# Shaping a nanobody against an AIG2-like domain

A glutamate sits on a helix of our target, offering a partner both a charged side chain and a backbone oxygen. Elsewhere in the site lie aromatic rings, a threonine hydroxyl and positively charged arginines. The target is a gamma-glutamylcyclotransferase AIG2-like domain-containing protein, and the binder is a 121-residue nanobody. Every structure and outcome here is a structural model's prediction, plausible but untested by experiment.

Target sequence: MSSSGARHELLFSYGTLQLERVQLESFGRLLEGEEDAMPGFRRTMVEITDPEVLRKSGERFHPIVAPSGDPADEVAGKVFQVTAAELAAADLYEVADYKRVAVRLKSGKQAWVYIRA

Starting nanobody: DVQLQESGGGSVQAGGSLTLSCTASGLFVSRLIMGWYRQAPGKERELIATIYLRGGTDYKDSVQGRFIITRDNTGDNTKSTVTLQMNRLKPEDTAVYYCNTLDIFLDDETWGQGTRVTVSS

Numbering is sequential along each chain, with no antibody scheme. At the start, the binder's CDR2 loop lies along the target helix bearing R21 and E25, CDR1 touches the target's V22 and Y93, and CDR3 reaches from the target's T16 to strand residues Y98, Y114, I115 and R116. Each round edits the running best, initially this starting design.

## Round 1: L102→I, F105→W

With L102→I and F105→W in CDR3, predicted affinity falls far below the running best. Originally, L102 rests against the target's T16, and F105 nestles among the target's F27, A90 and Y114. The variant cannot be placed with confidence. Tryptophan may be too bulky for that space, though isoleucine's branching near the backbone could also matter.

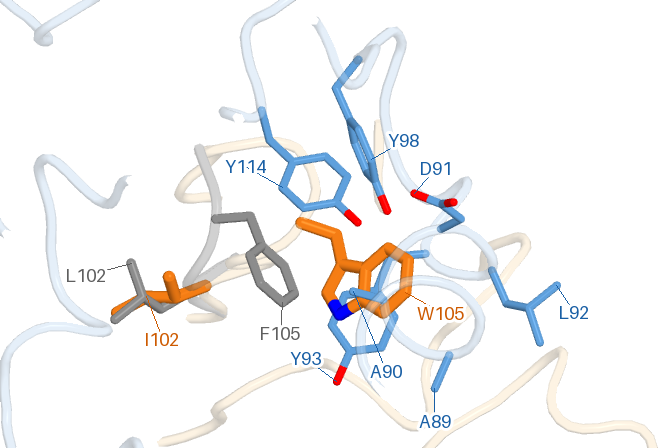
F105→W and L102→I laid onto the earlier pose near the target's A90, Y93 and Y114, with old side chains gray, new ones orange and target residues blue. In every panel, a dashed line is a polar contact in that particular model; the discussion ignores those that don't recur across predictions.

## Round 2: R31→F, G56→Y

Checked in silico, R31→F with G56→Y looks like a wash. In CDR1, phenylalanine touches the target's Y93 as arginine did. In CDR2, Y56 leans on the target's R21 and E25, and the backbone hydrogen bond to E25 passes from binder position 56 to G55. The binder's T57 loses its backbone hydrogen bond to the target's R21, and D58 its salt bridge to that arginine. New packing may offset the lost polar contacts. Neither edit is kept.

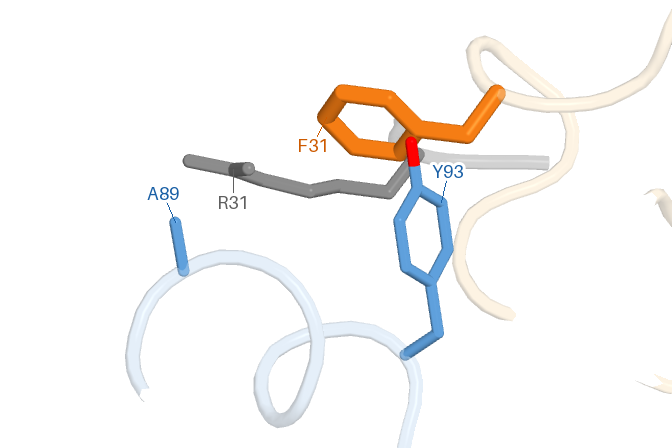
R31→F beside the target's A89 and Y93.

## Round 3: D103→E, F105→Y

The flag on D103→E with F105→Y is a large predicted affinity loss. Both sit in CDR3, where D103 only grazes the target's Y98, and the variant has no reliable pose. Tyrosine adds a hydroxyl to the ring at 105, which could be costly in nonpolar surroundings, but the longer acid at 103 may share the blame.

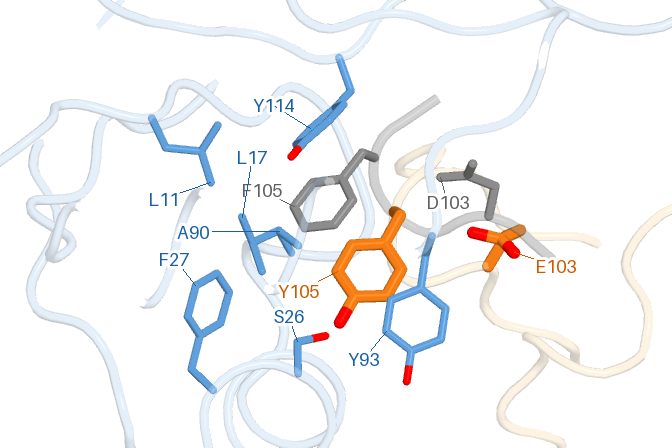
F105→Y and D103→E with the target's L17, F27, A90 and Y114.

## Round 4: R54→N, F105→E

The variant with R54→N and F105→E may well bind far less tightly than the running best, the model predicts. In CDR2, R54 lies against the target's E25 and hydrogen-bonds to it through both backbone and side chain. No dependable arrangement survives the edits. Asparagine lacks arginine's reach, and glutamate at 105 would put a charge among hydrophobic groups. Either could be enough.

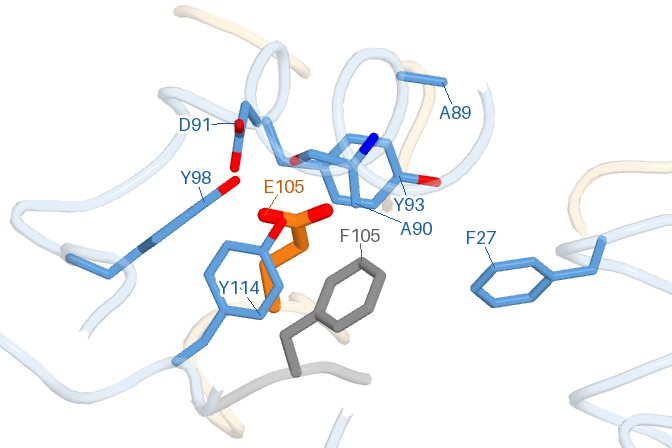
F105→E laid onto the earlier pose near the target's F27, A90 and Y114.

## Round 5: L53→P, F105→V, L106→I

Against the target, the variant with L53→P, F105→V and L106→I performs worse than the running best in the model. Proline in CDR2 skims the target's E25 and S26, as leucine did. In CDR3, V105 keeps the target's Y114 but loses F27 and A90, while I106 keeps the target's Y98 and Y114 and trades I115 for V95.

The binder shifts. Its R54 rearranges its bonds to the target's E25 and meets S26, its W111 reaches the target's K56, and its D108 loses a salt bridge to the target's R116. Valine seems too small to span the space phenylalanine fills, although this round alone cannot separate the edits.

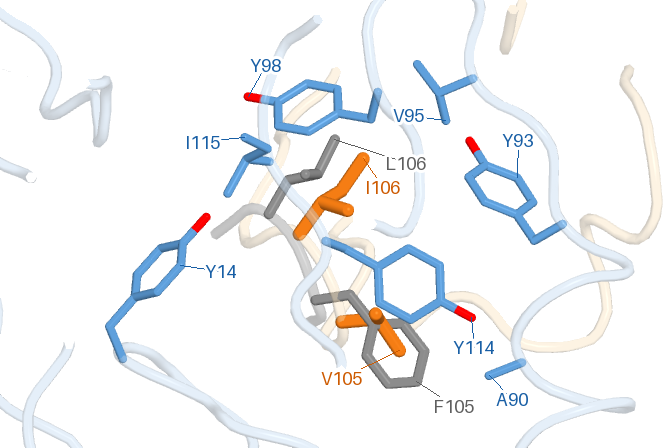
L106→I and F105→V among the target's A90, V95, Y98, Y114 and I115.

## Round 6: G56→N, L106→Y, D107→Y

Together, G56→N, L106→Y and D107→Y make predicted binding much weaker. G56 had hydrogen-bonded to the target's E25, and L106 had covered the target's Y98, Y114 and I115. D107, also in CDR3, had sat against the target's G15 and bonded to both the backbone and side chain of T16. The model finds no convincing replacement pose. A small carboxylate suits such closely spaced hydrogen-bond donors, and adjacent tyrosines may crowd the loop.

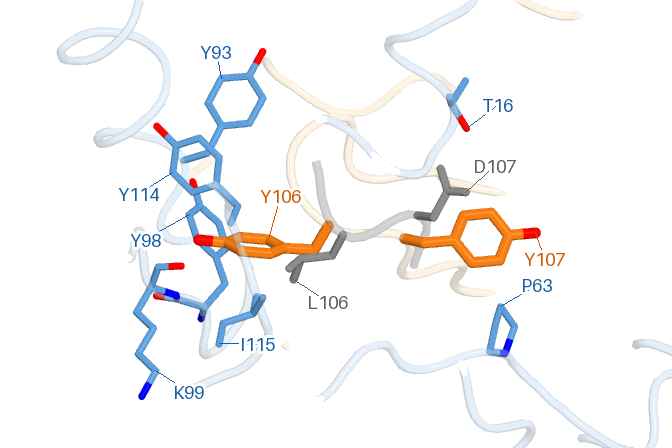
L106→Y and D107→Y laid onto the earlier pose near the target's T16, Y98, Y114 and I115.

## Round 7: R54→K, D58→Y

After R54→K and D58→Y, computed affinity is greatly diminished. These CDR2 positions had held the target's E25 and R21 respectively, and the variant's placement is uncertain. Lysine preserves charge but lacks arginine's flat array of hydrogen-bond donors, while tyrosine cannot form a salt bridge. Both grips on the helix may suffer at once.

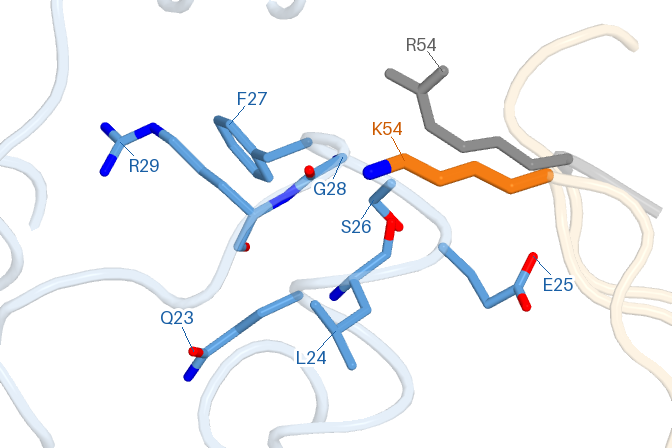
R54→K laid onto the earlier pose near the target's L24, E25 and S26.

## Round 8: G55→R, F105→Q

Checked computationally, G55→R with F105→Q looks like a major downgrade. Where glycine scarcely met the target's E25, R55 in CDR2 lies against it and bonds to the backbone of the target's L24. But Q105 gives up the target's F27, A90 and Y114, merely brushing Y93, V95 and Y98, and the binder adopts a different pose. The added polar contact apparently cannot repay the lost hydrophobic fit.

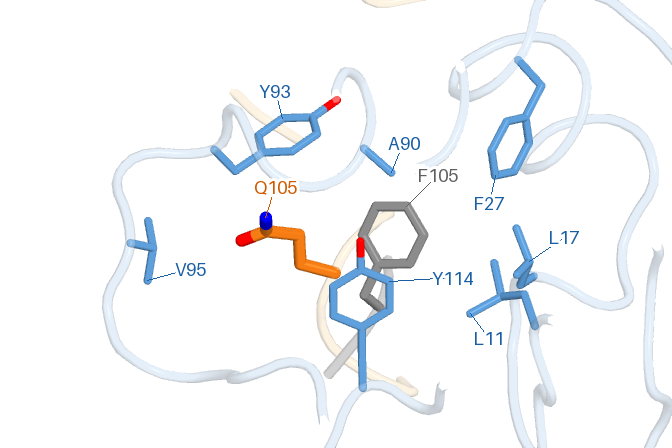
F105→Q with the target's F27, A90, Y93, V95 and Y114.

## Round 9: L32→W, R54→E

L32→W with R54→E is flagged for a predicted loss of affinity. In CDR1, L32 had no steady contact, whereas tryptophan reaches the target's S26 and Y93. The pose shifts, and the binder's F105 picks up the target's L11. E54, however, loses arginine's hydrogen bonds and hardly touches the target's E25. Placing one acid near another plausibly costs more than the new packing earns.

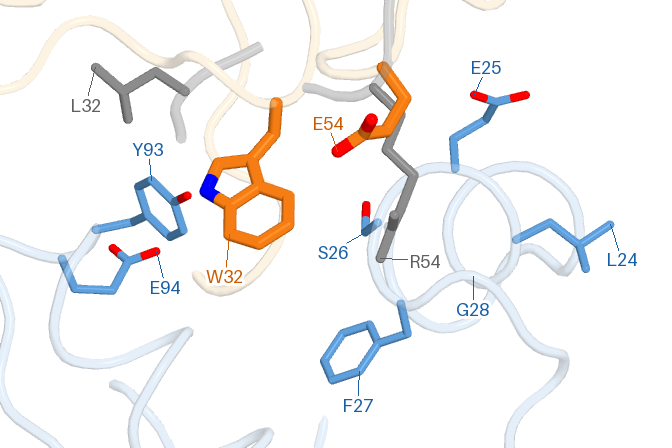
R54→E and L32→W near the target's E25, S26 and Y93.

## Round 10: R54→L, D107→Y

The R54→L and D107→Y variant is expected to bind much less tightly than the running best. The original side chains hydrogen-bond to the target's E25 and T16 respectively, and without them no trustworthy pose emerges. Leucine's side chain cannot hydrogen-bond, and tyrosine's hydroxyl sits much farther out than aspartate's oxygens, so both anchors may be gone.

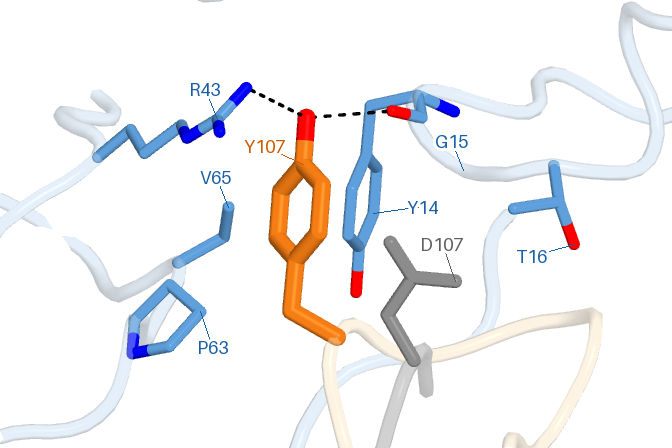
D107→Y near the target's Y14, G15 and T16.

## Round 11: D58→Y, D107→Y

With D58→Y and D107→Y, the modelled nanobody performs far worse against the target. The aspartates had engaged the target's R21 and T16, and the variant finds no settled position. Every variant with Y107 has fared badly, but always alongside other edits, so its role remains an inference.

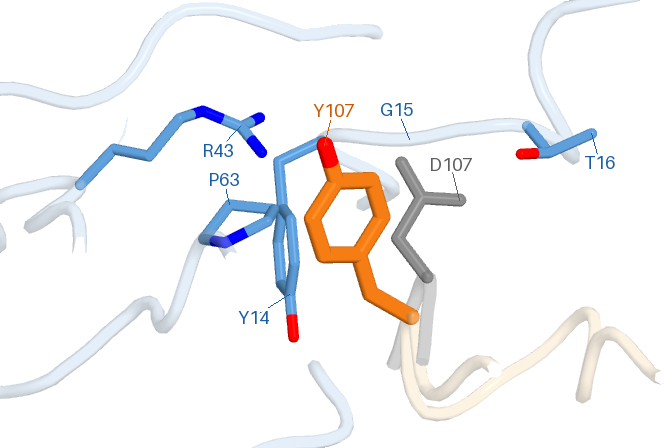
D107→Y laid onto the earlier pose near the target's G15, T16 and R43.

## Round 12: R31→V, I33→V, D108→R

Combining R31→V, I33→V and D108→R makes computed binding far weaker. The CDR1 residues had touched the target's Y93 and V22, and D108 in CDR3 had paired with the target's R116. The new pose is unreliable. Shorter side chains may fall short of their partners, and reversing the charge at 108 would turn attraction into repulsion.

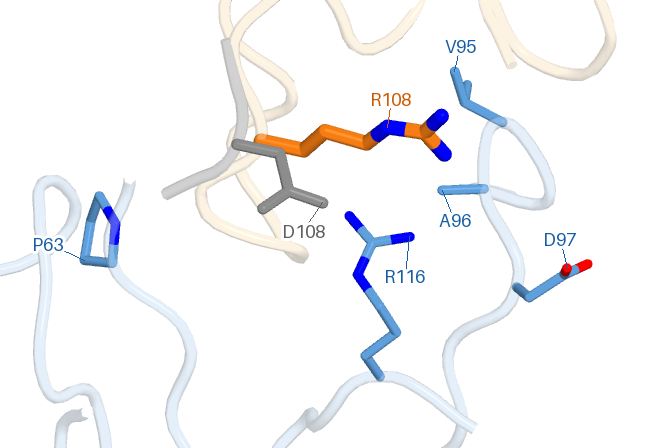
D108→R laid onto the earlier pose near the target's D97 and R116.

## Round 13: L53→P, L106→I

With L53→P and L106→I, predicted affinity improves over the running best. P53 remains at the fringe of the target's E25, and I106 keeps leucine's partners, the target's Y98, Y114 and I115. Their neighbours change more. The binder's F105 adds the target's L11 and L17, while R54 meets the target's S26 and gives up its bond to the E25 backbone. Proline and isoleucine both restrict the backbone, which may seat the loops better.

Round 5 differs from this design only by F105→V, so the valine accounts for its poorer showing. P53 and I106 are carried forward.

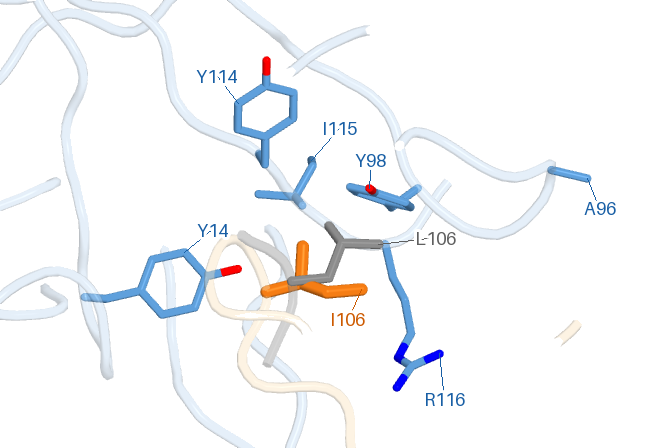
L106→I against the target's Y98, Y114 and I115.

## Round 14: F28→D, L102→D, D108→E

In silico, F28→D, L102→D and D108→E look like a severe downgrade. In the running best, F28 of CDR1 touches the target's L92, L102 touches the target's T16, and D108 pairs with the target's R116. The variant cannot be reliably positioned. Replacing hydrophobic contacts with acids probably carries a cost in shedding water, and the longer glutamate may misalign the salt bridge.

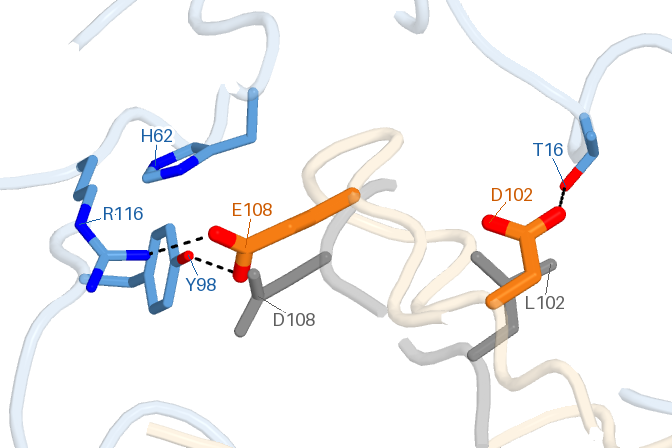
D108→E and L102→D near the target's T16, Y98 and R116.

## Round 15: F28→I, R31→F

The flag on F28→I with R31→F is a predicted affinity gain. I28 keeps the contact with the target's L92. Where R31 touched just the target's Y93, F31 also spreads across S26, F27, A89 and A90, a largely nonpolar patch suited to a ring. The binder's L27, P53 and Q113 gain contacts with the target's Y93, S26 and R55 respectively.

F31 made no such spread in round 2, so its fit seems to depend on the surrounding residues. Both edits are carried forward.

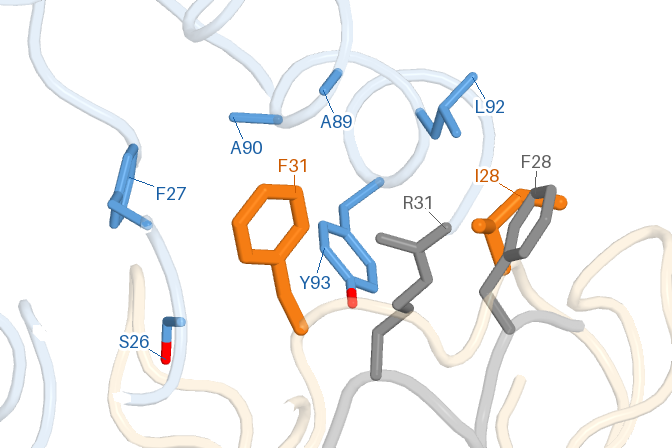
R31→F and F28→I against the target's S26, F27, A89, A90, L92 and Y93.

## Round 16: L32→T, G55→T, I104→V

The variant with L32→T, G55→T and I104→V may well bind more tightly than the running best, by prediction. T32 has no steady contact, where leucine had grazed the target's Y93. T55 turns a faint touch on the target's E25 into a backbone hydrogen bond. V104 in CDR3 keeps the target's V22 and adds a backbone-to-backbone bond with L17, perhaps because a smaller side chain lets the loop approach.

The binder's S30 and R54 gain hydrogen bonds to the target's S26 and L24, and P53 settles against the target's E25. The binder's L27 and F31 leave the target's Y93, and I33 leaves the target's V22. The trade appears to favor hydrogen bonding, though no single edit can claim it. All three are carried forward.

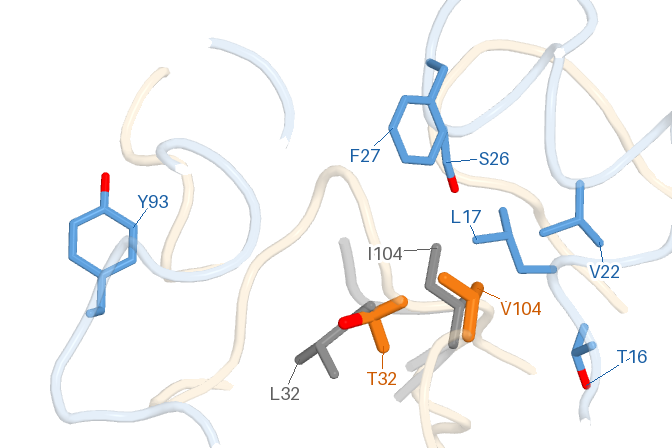
I104→V and L32→T with the target's L17, V22, S26 and Y93.

## Round 17: Y52→R, G56→W

Against the target, the Y52→R and G56→W variant is predicted to perform far worse than the running best. In CDR2, Y52 had lain across the target's R21 and E25, and G56 had bonded to E25. No credible pose remains. Arginine could be repelled by the target's R21, and tryptophan may crowd the loop, although round 2 shows that position 56 can tolerate a ring.

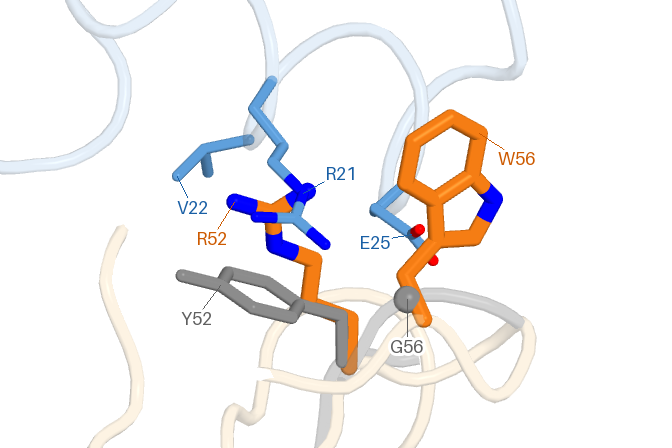
Y52→R and G56→W laid onto the earlier pose near the target's R21, V22 and E25.

## What this target wants

The overall best is the round 16 design, carrying F28→I, R31→F, L32→T, L53→P, G55→T, I104→V and L106→I. It is predicted to bind far better than the start, with a confidently modelled interface.

Final nanobody: DVQLQESGGGSVQAGGSLTLSCTASGLIVSFTIMGWYRQAPGKERELIATIYPRTGTDYKDSVQGRFIITRDNTGDNTKSTVTLQMNRLKPEDTAVYYCNTLDVFIDDETWGQGTRVTVSS

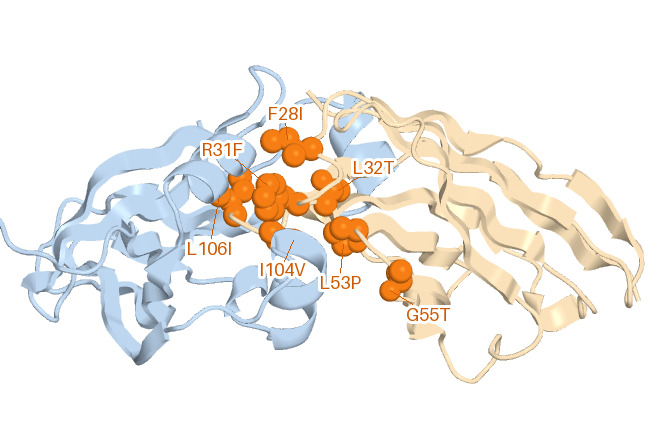
The final complex, with the target pale blue, the binder pale orange and side chains that differ from the start as orange spheres.

The predictions favor a hydrophobic centre. Phenylalanine at binder position 105 meets the target's L17, F27, A90, Y98 and Y114, and every variant replacing it fares worse, though only valine is isolated. Another phenylalanine at 31 covers the target's S26, F27, A89 and A90. Branched aliphatic side chains suit 104, against the target's V22, and 106, against the target's strands.

Around this centre, they favor precise polar contacts. In CDR2, Y52 lies across the target's R21 and E25, R54 bonds to the target's L24 and E25 backbone, the binder's backbone from 54 to 56 holds E25, and D58 pairs with R21. In CDR3, aspartates at 107 and 108 suit the target's T16 and R116, although D108 and the binder's D1 lie near a like charge, the target's D97. The binder's framework residues R45, W111 and Q113 add contacts along the target's R55 to S57.

The predictions argue against changing the size or polarity of F105, replacing R54, putting tyrosine in place of D58 or D107, and setting like charges opposite the target's E25, R21 or R116. Most of these warnings come from combined edits. The favored designs keep those anchors and adjust the residues beside them.